User: The target is a lipoyl-binding domain-containing protein from Moraxella catarrhalis, possibly just one domain of it, and the binder is a nanobody.

Target sequence: MAEIKAPVFPESVQDGTIVEWHVAEGEAVSRDQLLAEVETDKVVLEIVAPDDGVITSIVKNVDDTVLSAEVVAIFEAGASASAGEAPSKDGELSKDEADKGTTIDPASVAAPVQPITHF

Starting nanobody: QVQLQESGGGLVQAGGSLRLSCAASGRLFRFMTMGWYRQAPGKERELVATIDDDGDDDYADSVRGRFTIARDNAKNTVYLQMNSLNPEDTAVYYCNARLLLYVTGRVRDYWGQGTQVTVSS

Computed backbone of the complex, before any changes:
Amino acid sequence: MAEIKAPVFPESVQDGTIVEWHVAEGEAVSRDQLLAEVETDKVVLEIVAPDDGVITSIVKNVDDTVLSAEVVAIFEAGASASAGEAPSKDGELSKDEADKGTTIDPASVAAPVQPITHF
Amino acid sequence: QVQLQESGGGLVQAGGSLRLSCAASGRLFRFMTMGWYRQAPGKERELVATIDDDGDDDYADSVRGRFTIARDNAKNTVYLQMNSLNPEDTAVYYCNARLLLYVTGRVRDYWGQGTQVTVSS
């Protein structure tokens, strides 16, 4: 479990207000994906995902006040990359192509010269 | 999410005037750079005028001195006053809102559906 925090605010800004969430609890997110905006007196700030993961809880909702570097959501880092494949695209390809990825990745980092035309 | 609604288009004789309006939804309007673009049949969309969040306006050379952009942050509305219209100003006019996000420097663009301006000779 990791924390998603508001950015550090400029020195002249004490707080902000969540304007909009672009993602929901249970949603998979990618590193640097926009999650929410924070309106302050002088600027609009964005909250982005620090890493790939799944949003597990939203702590600060739309119209809530948020302080510099305050926790706004909880997410599970890294786990979604393996679990996020489940629902929508499972019927896309056969299981045969999954085996090729396994064979190459662990042992043969040194296979840079491959003519692709036969695949 | 910002939605933009243009109005004020129509048919006008050469030498006439029109005022376009663009109403924006949402609470971030005061932070946005607003703009008007136009696209005539068979041509690419071109910038007409912009007004930033500080109220600084800028214009394409083809309209400078004839068109004036203004904003009213209390009404979430940007205006384009078009004077001394000629047939070459005939186009669909689009409202644009551009939001620059602090820290990352990302830009968000929002577009209206467009309003037709037709200038007859």
């Amino acid at each position: 479990m990791a924390e998603i925090k508001a950015p550090v605010f400029p020195e002249s800004v004490q707080d902000g207000t969540i304007v909009e969430w672009h993602v929901a609890e249970g949603e998979a997110v990618s590193r640097d994906q926009l999650l929410a905006e924070v309106e302050t007196d002088k600027v609009v700030l964005e909250i982005v995902a620090p890493d790939d993961g799944v949003i597990t809880s939203i702590v600060k909702n739309v119209d809530d006040t948020v302080l510099s570097a305050e926790v706004v959501a909880i997410f599970e880092a890294g786990a979604s990359a393996s679990a996020g494949e489940a629902p929508s695209k499972d019927g896309e390809l056969s299981k045969d192509e999954a085996d090729k990825g396994t064979t190459i990745d662990p042992a043969s980092v040194a296979a840079p010269v491959q003519p692709i035309t036969h695949f | 999410q910002v939605q933009l609604q243009e109005s004020g288009g129509g048919l006008v004789q050469a030498g006439g005037s029109l005022r376009l309006s663009c109403a924006a939804s949402g609470r971030l309007f005061r932070f946005m750079t607003m703009g008007w673009y136009r696209q005539a049949p068979g041509k690419e969309r071109e910038l007409v005028a912009t007004i930033d969040d500080d109220g600084d306006d800028d214009y394409a050379d083809s309209v400078r001195g004839r068109f004036t952009i203004a904003r009213d942050n209390a009404k979430n509305t940007v205006y384009l006053q078009m004077n001394s219209l000629n047939p070459e100003d005939t186009a669909v006019y689009y409202c644009n809102a551009r939001l620059l996000l602090y820290v990352t420097g990302r830009v968000r663009d929002y577009w209206g559906q467009g309003t037709q301006v037709t200038v007859s000779s």

Which part of the target are we looking at?

Model: The site centers on the strand residues E37, E39, T40, V44, L45 and E46 and the D41–V43 loop. Around them lie V19, E20 and V48 in strands, and P7, V8, P10, H22, D32 and L34 in loops. Numbering runs sequentially along each chain, with no antibody scheme. All structures and outcomes here are computed, and none is confirmed by experiment.

User: What does R to Q at position 27, in the binder's CDR1, do?

Model: Predicted binding is stronger, and this design becomes the running best. The starting nanobody has no reliable placement on the target, whereas this one docks with Q27 against the target's V19. A shorter, neutral side chain may sit more comfortably beside that hydrophobic residue.

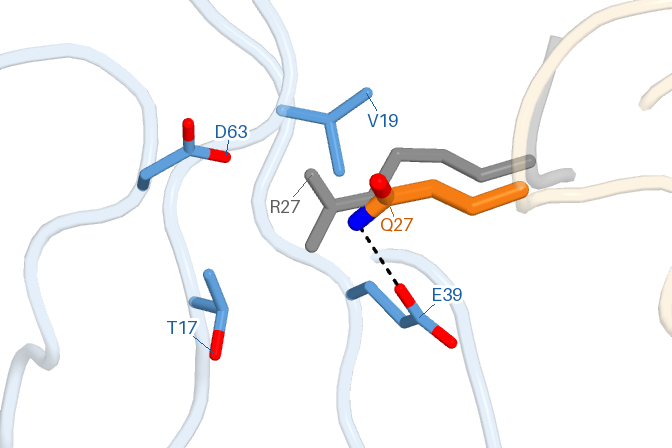
R to Q at position 27 near the target's T17, V19, E39 and D63, with the old side chain gray, the new one orange and target residues blue. Here and below, any dashes link polar atoms that lie close in one sampled model; the description keeps to bonds found in a majority of the models.

User: What about Y to L at position 102, in CDR3?

Model: The design is predicted to bind much more weakly. Binder Y102 lies against the target's P10, V43 and L45, while its backbone hydrogen-bonds to the V44 backbone and to E46. With leucine, no dependable pose emerges. Leucine can offer the same backbone bonds, so the likely loss is the broad ring covering that hydrophobic patch.

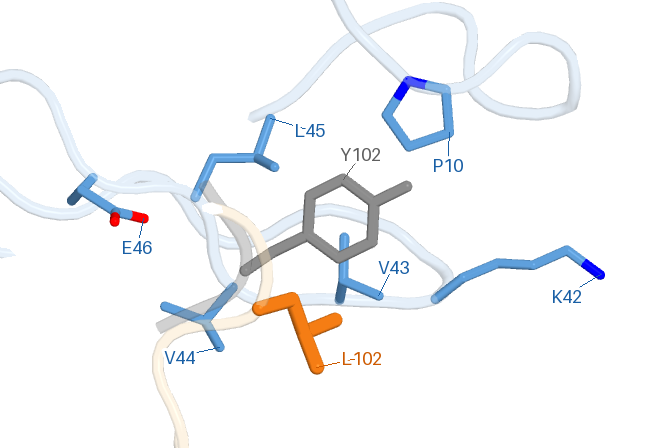
Y to L at position 102, overlaid on the earlier pose, with the target's P10 and K42 through E46.

User: And T to K at position 104?

Model: Predicted binding is far weaker. Binder T104 rests against the target's E46 and hydrogen-bonds to it through both side chain and backbone. Lysine might seem a natural partner for glutamate, but the placement becomes uncertain. A short hydroxyl side chain probably suits this close approach better than a long, flexible one.

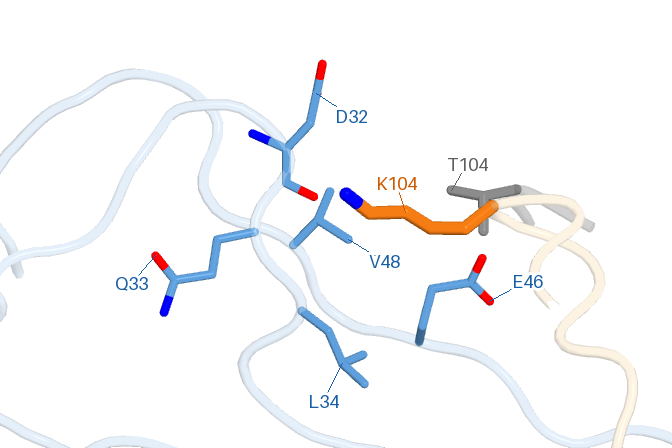
T to K at position 104, overlaid on the earlier pose, with the target's D32, L34, E46 and V48.

User: How does F to W at position 31 fare?

Model: It is predicted to bind much more weakly, with no trustworthy pose. Binder F31, in CDR1, nestles against the target's E39, K42, V43 and V44. The larger indole may not fit the space that the phenyl ring fills.

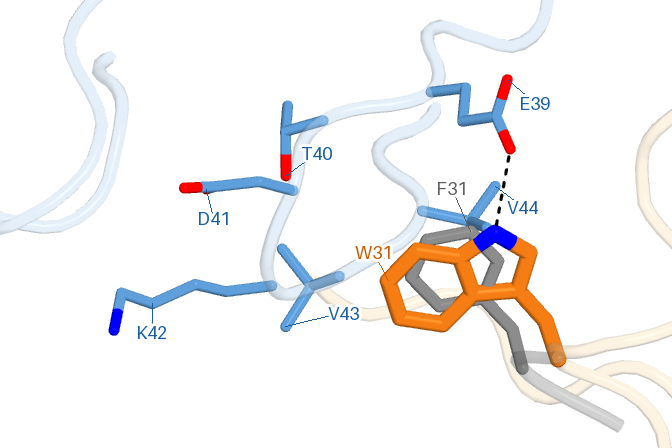
F to W at position 31, with the target's E39 through V44.

User: Suppose Q to R at position 27 comes together with Y to L at position 102.

Model: Predicted binding is far weaker, and the docking is unresolved. The pair replaces the glutamine touching the target's V19 and the ring over P10, V43 and L45. Either substitution alone already leaves the binder without a reliable pose, and combining them rescues nothing.

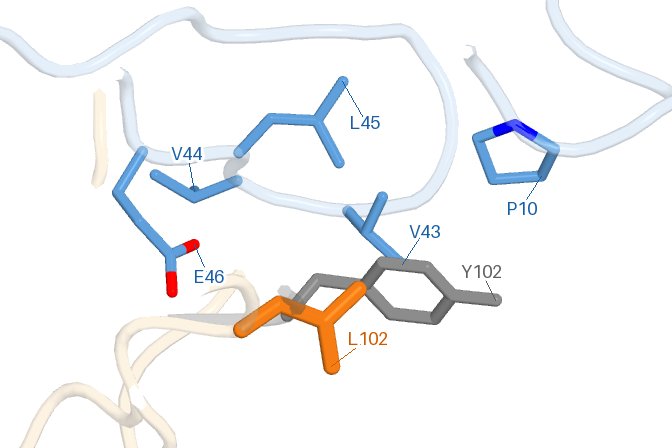
Y to L at position 102, overlaid on the earlier pose, with the target's P10 and V43 through E46.

User: What happens with Y to F at position 102?

Model: Predicted binding is weaker, though the drop is smaller than with leucine. Phenylalanine keeps a ring for the target's P10, V43 and L45, yet its pose is also uncertain. The tyrosine's modelled hydrogen bonds all use its backbone, so the contacts don't explain why the hydroxyl matters.

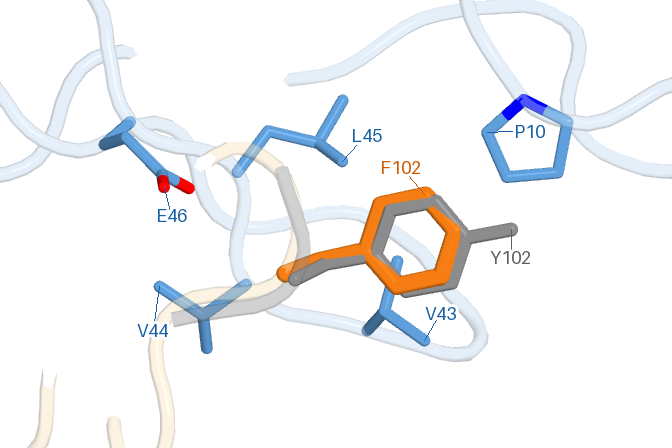
Y to F at position 102, overlaid on the earlier pose, with the target's P10, V43 and L45.

User: And F to I at position 31 with Y to W at position 102?

Model: This design is predicted to bind far more weakly and finds no settled position. The binder's original rings both touch the target's V43, with F31 also reaching E39 and Y102 reaching P10. One becomes a branched aliphatic group and the other a bulkier ring, and their effects can't be separated.

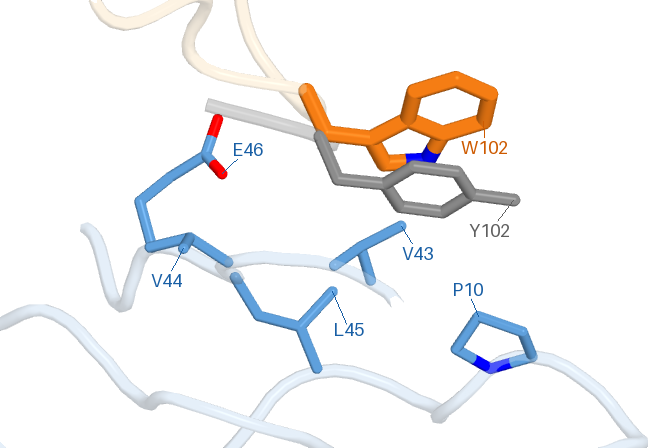
Y to W at position 102, overlaid on the earlier pose, with the target's P10, V43 and L45.

User: What does L to I at position 28 do?

Model: Predicted binding is much weaker. Binder L28 fits among the target's V19, E39 and V44, and with isoleucine the placement is unreliable. The two are equally large and similarly hydrophobic, which points to shape: isoleucine branches closer to the backbone.

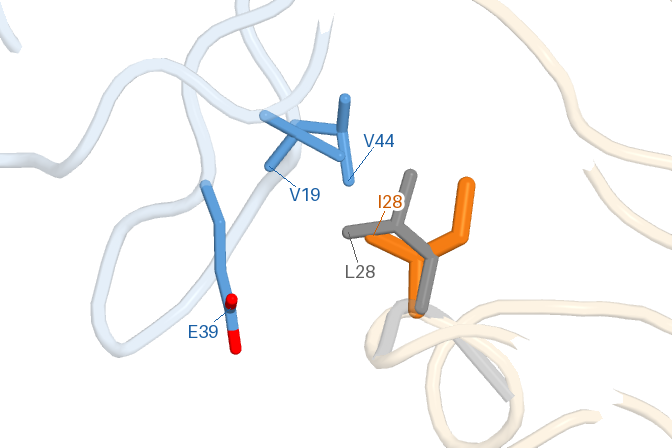
L to I at position 28, overlaid on the earlier pose, with the target's V19, E39 and V44.

User: How about L to P at position 28 plus F to L at position 31?

Model: The pair is predicted to bind more weakly, without a clear pose. Binder L28 and F31 both meet the target's E39 and V44. Proline shortens the reach and constrains CDR1, while leucine lacks the flat ring, so either could be responsible.

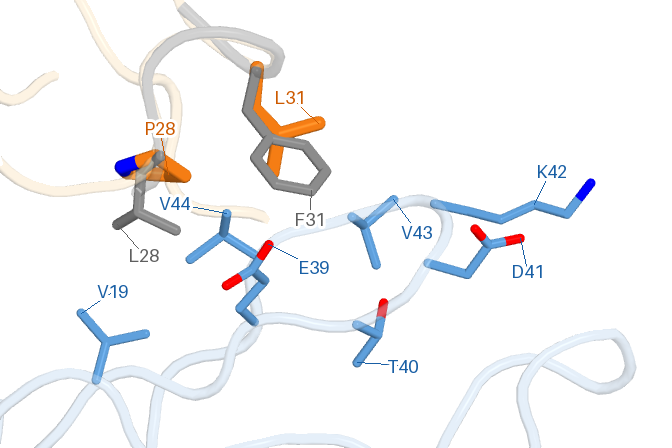
L to P at position 28 and F to L at position 31, overlaid on the earlier pose, with the target's V19 and E39 through V44.

User: What about R to Y at position 30 with Y to L at position 102?

Model: Predicted binding is far weaker, and the docking is again uncertain. Binder R30 forms a salt bridge with the target's E39 and hydrogen-bonds to the backbone of T40 and D41. Tyrosine cannot supply that charge, but leucine at 102 causes a large drop by itself, so this says little about position 30.

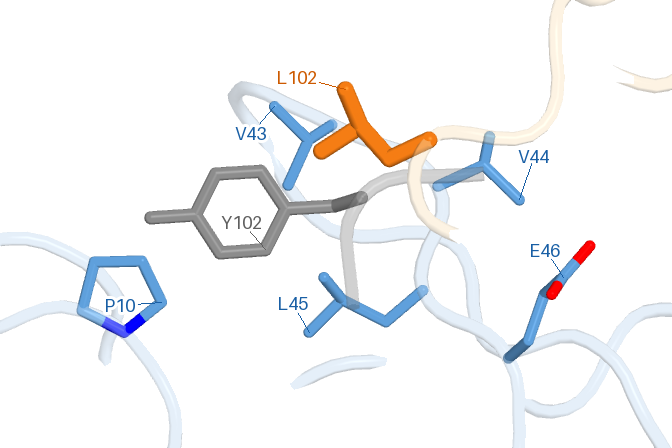
Y to L at position 102, with the target's P10 and V43 through E46.

User: And R to N at position 106, in CDR3?

Model: The design is predicted to bind more weakly. Binder R106 hydrogen-bonds to the backbone of the target's D32, whereas N106 makes no lasting contact and the nanobody shifts. Asparagine is probably too short to span the gap.

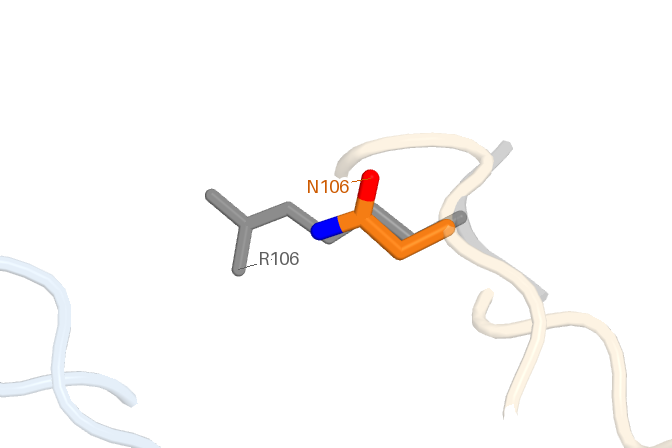
R to N at position 106, with the old binder overlaid on the new pose and no target residue near enough to draw.

User: What does R to N at position 30 do?

Model: Predicted binding is much weaker, with no dependable placement. Asparagine can donate hydrogen bonds, but it lacks the charge for the target's E39 and arginine's reach toward the T40 and D41 backbone. As a lone edit, it suggests that R30 anchors CDR1.

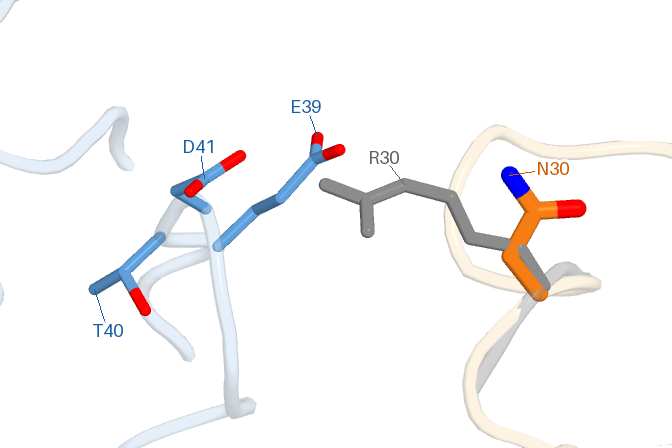
R to N at position 30, overlaid on the earlier pose, with the target's E39, T40 and D41.

User: How does Q to K at position 27 fare?

Model: It is predicted to bind far more weakly. Binder Q27 touches the target's V19, and lysine, like the original arginine, leaves the pose unresolved. Long, positive side chains seem unwelcome here despite the target's nearby acidic residues.

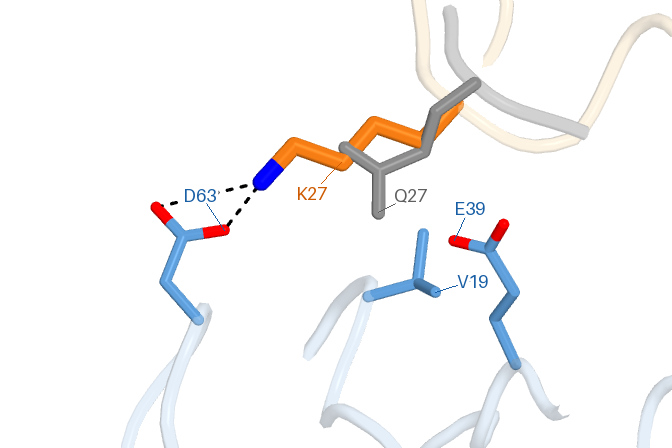
Q to K at position 27, with the target's V19, E39 and D63.

User: And F to Y at position 31?

Model: Predicted binding is much weaker, and no reliable pose remains. Tyrosine adds only a hydroxyl to the ring that meets the target's E39, K42, V43 and V44. Taken with tryptophan, this suggests little tolerance for extra bulk or polarity.

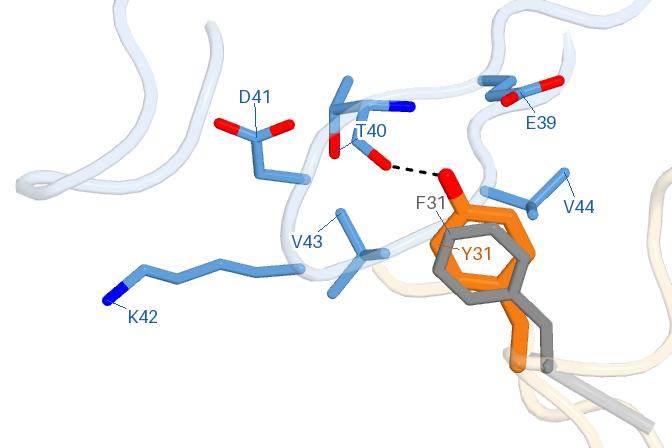
F to Y at position 31, with the target's E39 through V44.

User: What happens with V to P at position 103?

Model: The design is predicted to bind much more tightly and becomes the running best, retaining Q27. Binder V103 touches the target's P7 and E46, with a backbone hydrogen bond to E46. Proline gives up that bond and, in this model, touches only E46.

The nanobody also shifts. Its L101 gains contact with the target's E37, its R106 reaches L34, and the backbone bond from Y102 to E46 gives way to one joining the two backbones. Proline may stiffen CDR3 in a shape that lies better along the target's strand.

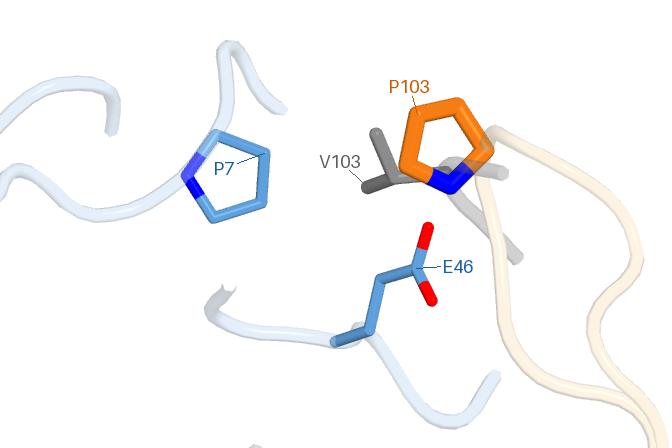
V to P at position 103, with the old binder overlaid on the new pose and the target's P7 and E46.

User: What about L to I at position 101 with R to N at position 106?

Model: Predicted binding is far weaker, and the placement is uncertain. In the running best, L101 lies against the target's L34, E37, V44 and E46. Binder R106 bonds to the D32 backbone, touches L34 and forms a salt bridge with E46. Asparagine was already unfavorable on the earlier running best, so isoleucine's share is unknown.

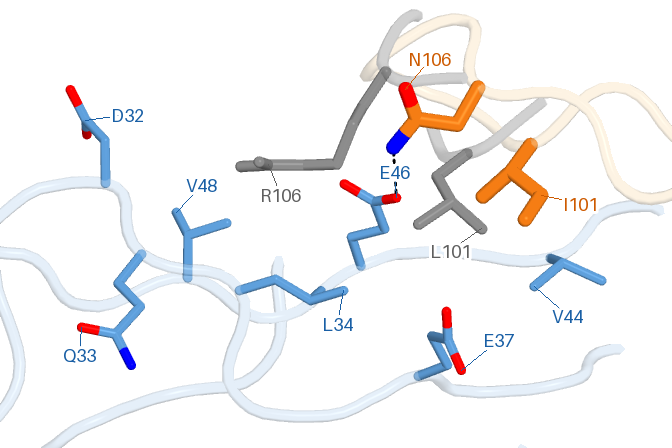
L to I at position 101 and R to N at position 106, with the target's D32, L34, E37, V44 and E46.

User: And R to W at position 106 with R to I at position 108?

Model: This pair is predicted to bind much more weakly, with no settled pose. Binder R108 hydrogen-bonds to the target's H22, touches L34 and forms a salt bridge with E37, much as R106 pairs with E46. Hydrophobic replacements might suit L34 but cannot pair with the glutamates. That is a plausible cause, though neither edit is isolated.

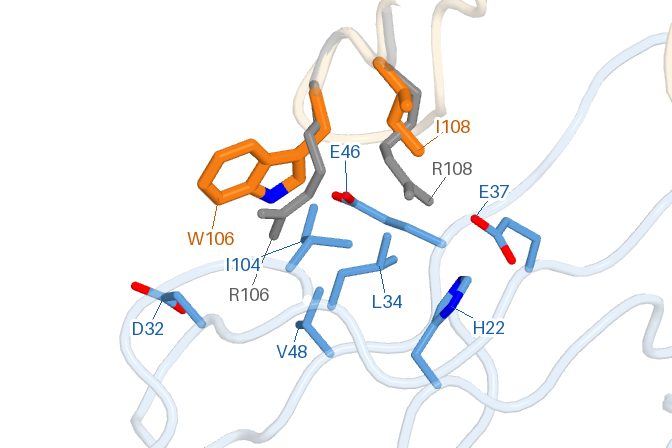
R to W at position 106 and R to I at position 108, overlaid on the earlier pose, with the target's H22, D32, L34, E37 and E46.

User: What does R to G at position 106 do?

Model: Predicted binding is far weaker, and the docking becomes unreliable. Glycine leaves no side chain to reach the target's D32, L34 or E46, and may loosen the loop. Like asparagine, it suggests that arginine's length and charge matter.

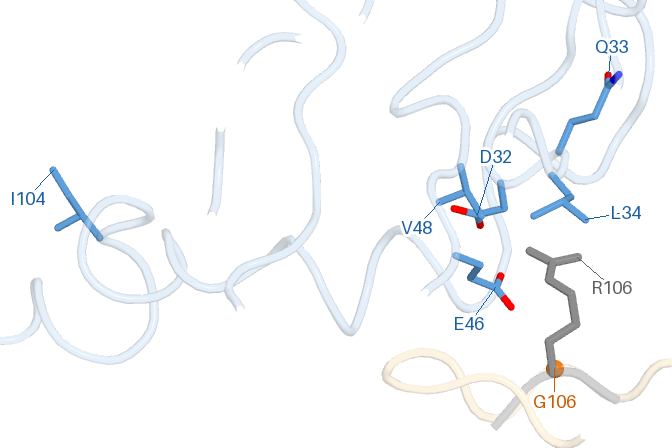
R to G at position 106, with the target's D32, L34 and E46.

User: How about L to S at position 100 with D to E at position 109?

Model: Predicted binding is stronger, making this the running best. Binder position 100 only grazes the target's V44, whether leucine or serine, and position 109 has no persistent target contact before or after. The contacts don't explain the gain, and neither edit can be credited alone.

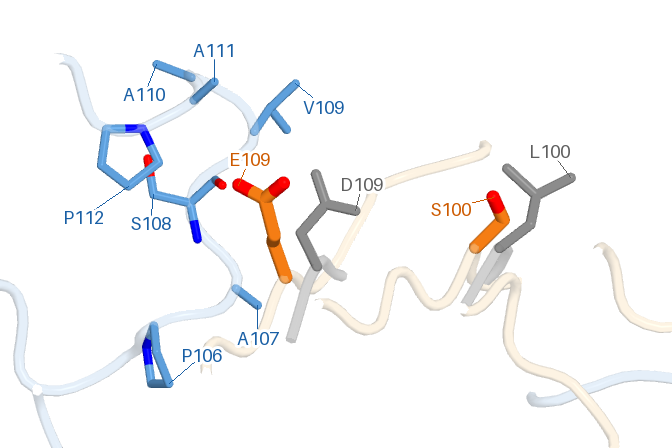
L to S at position 100 and D to E at position 109, with the target's P106 through P112.

User: Which design is best overall?

Model: That one, which carries Q27, S100, P103 and E109. It has a confidently modelled interface and is predicted to bind much more tightly than the start.

Final nanobody: QVQLQESGGGLVQAGGSLRLSCAASGQLFRFMTMGWYRQAPGKERELVATIDDDGDDDYADSVRGRFTIARDNAKNTVYLQMNSLNPEDTAVYYCNARLSLYPTGRVREYWGQGTQVTVSS

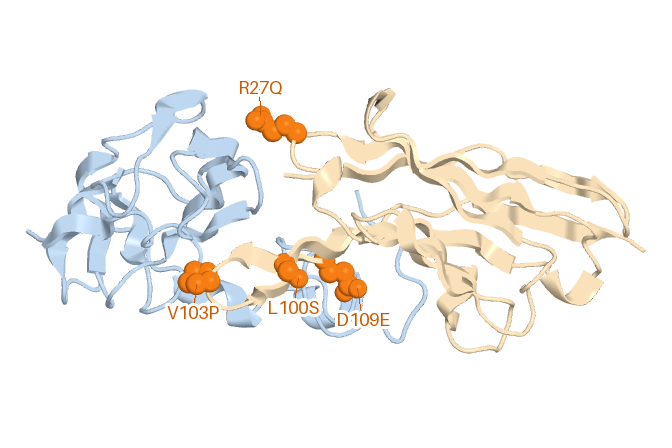
The whole final complex, with the target pale blue, the binder pale orange and side chains that differ from the start as orange spheres.

User: So what does this target want from a binder?

Model: The predictions favor closely fitted hydrophobic side chains around the target's V43 and V44, flanked by arginines that meet its glutamates. In CDR1, that means leucine at 28, phenylalanine at 31 and arginine at 30 for the target's E39. Neutral glutamine suits 27, where it touches V19 and, in the final model, hydrogen-bonds to E39.

In CDR3, they favor tyrosine at 102, covering the target's P10, V43 and L45 while its backbone pairs with V44 and E46. Proline suits 103, and threonine at 104 supplies a short hydrogen-bonding partner for E46. Arginines at 106 and 108 pair with E46 and E37, and L101 adds hydrophobic contact, although 101 and 108 are changed only alongside other edits.

The predictions argue against positive charge at 27, lysine at 104, larger rings at 31 and shorter, uncharged replacements at 30 or 106. Even conservative swaps at 28, 31 and 102 weaken predicted binding, so both the shape and the chemistry of those side chains are worth preserving.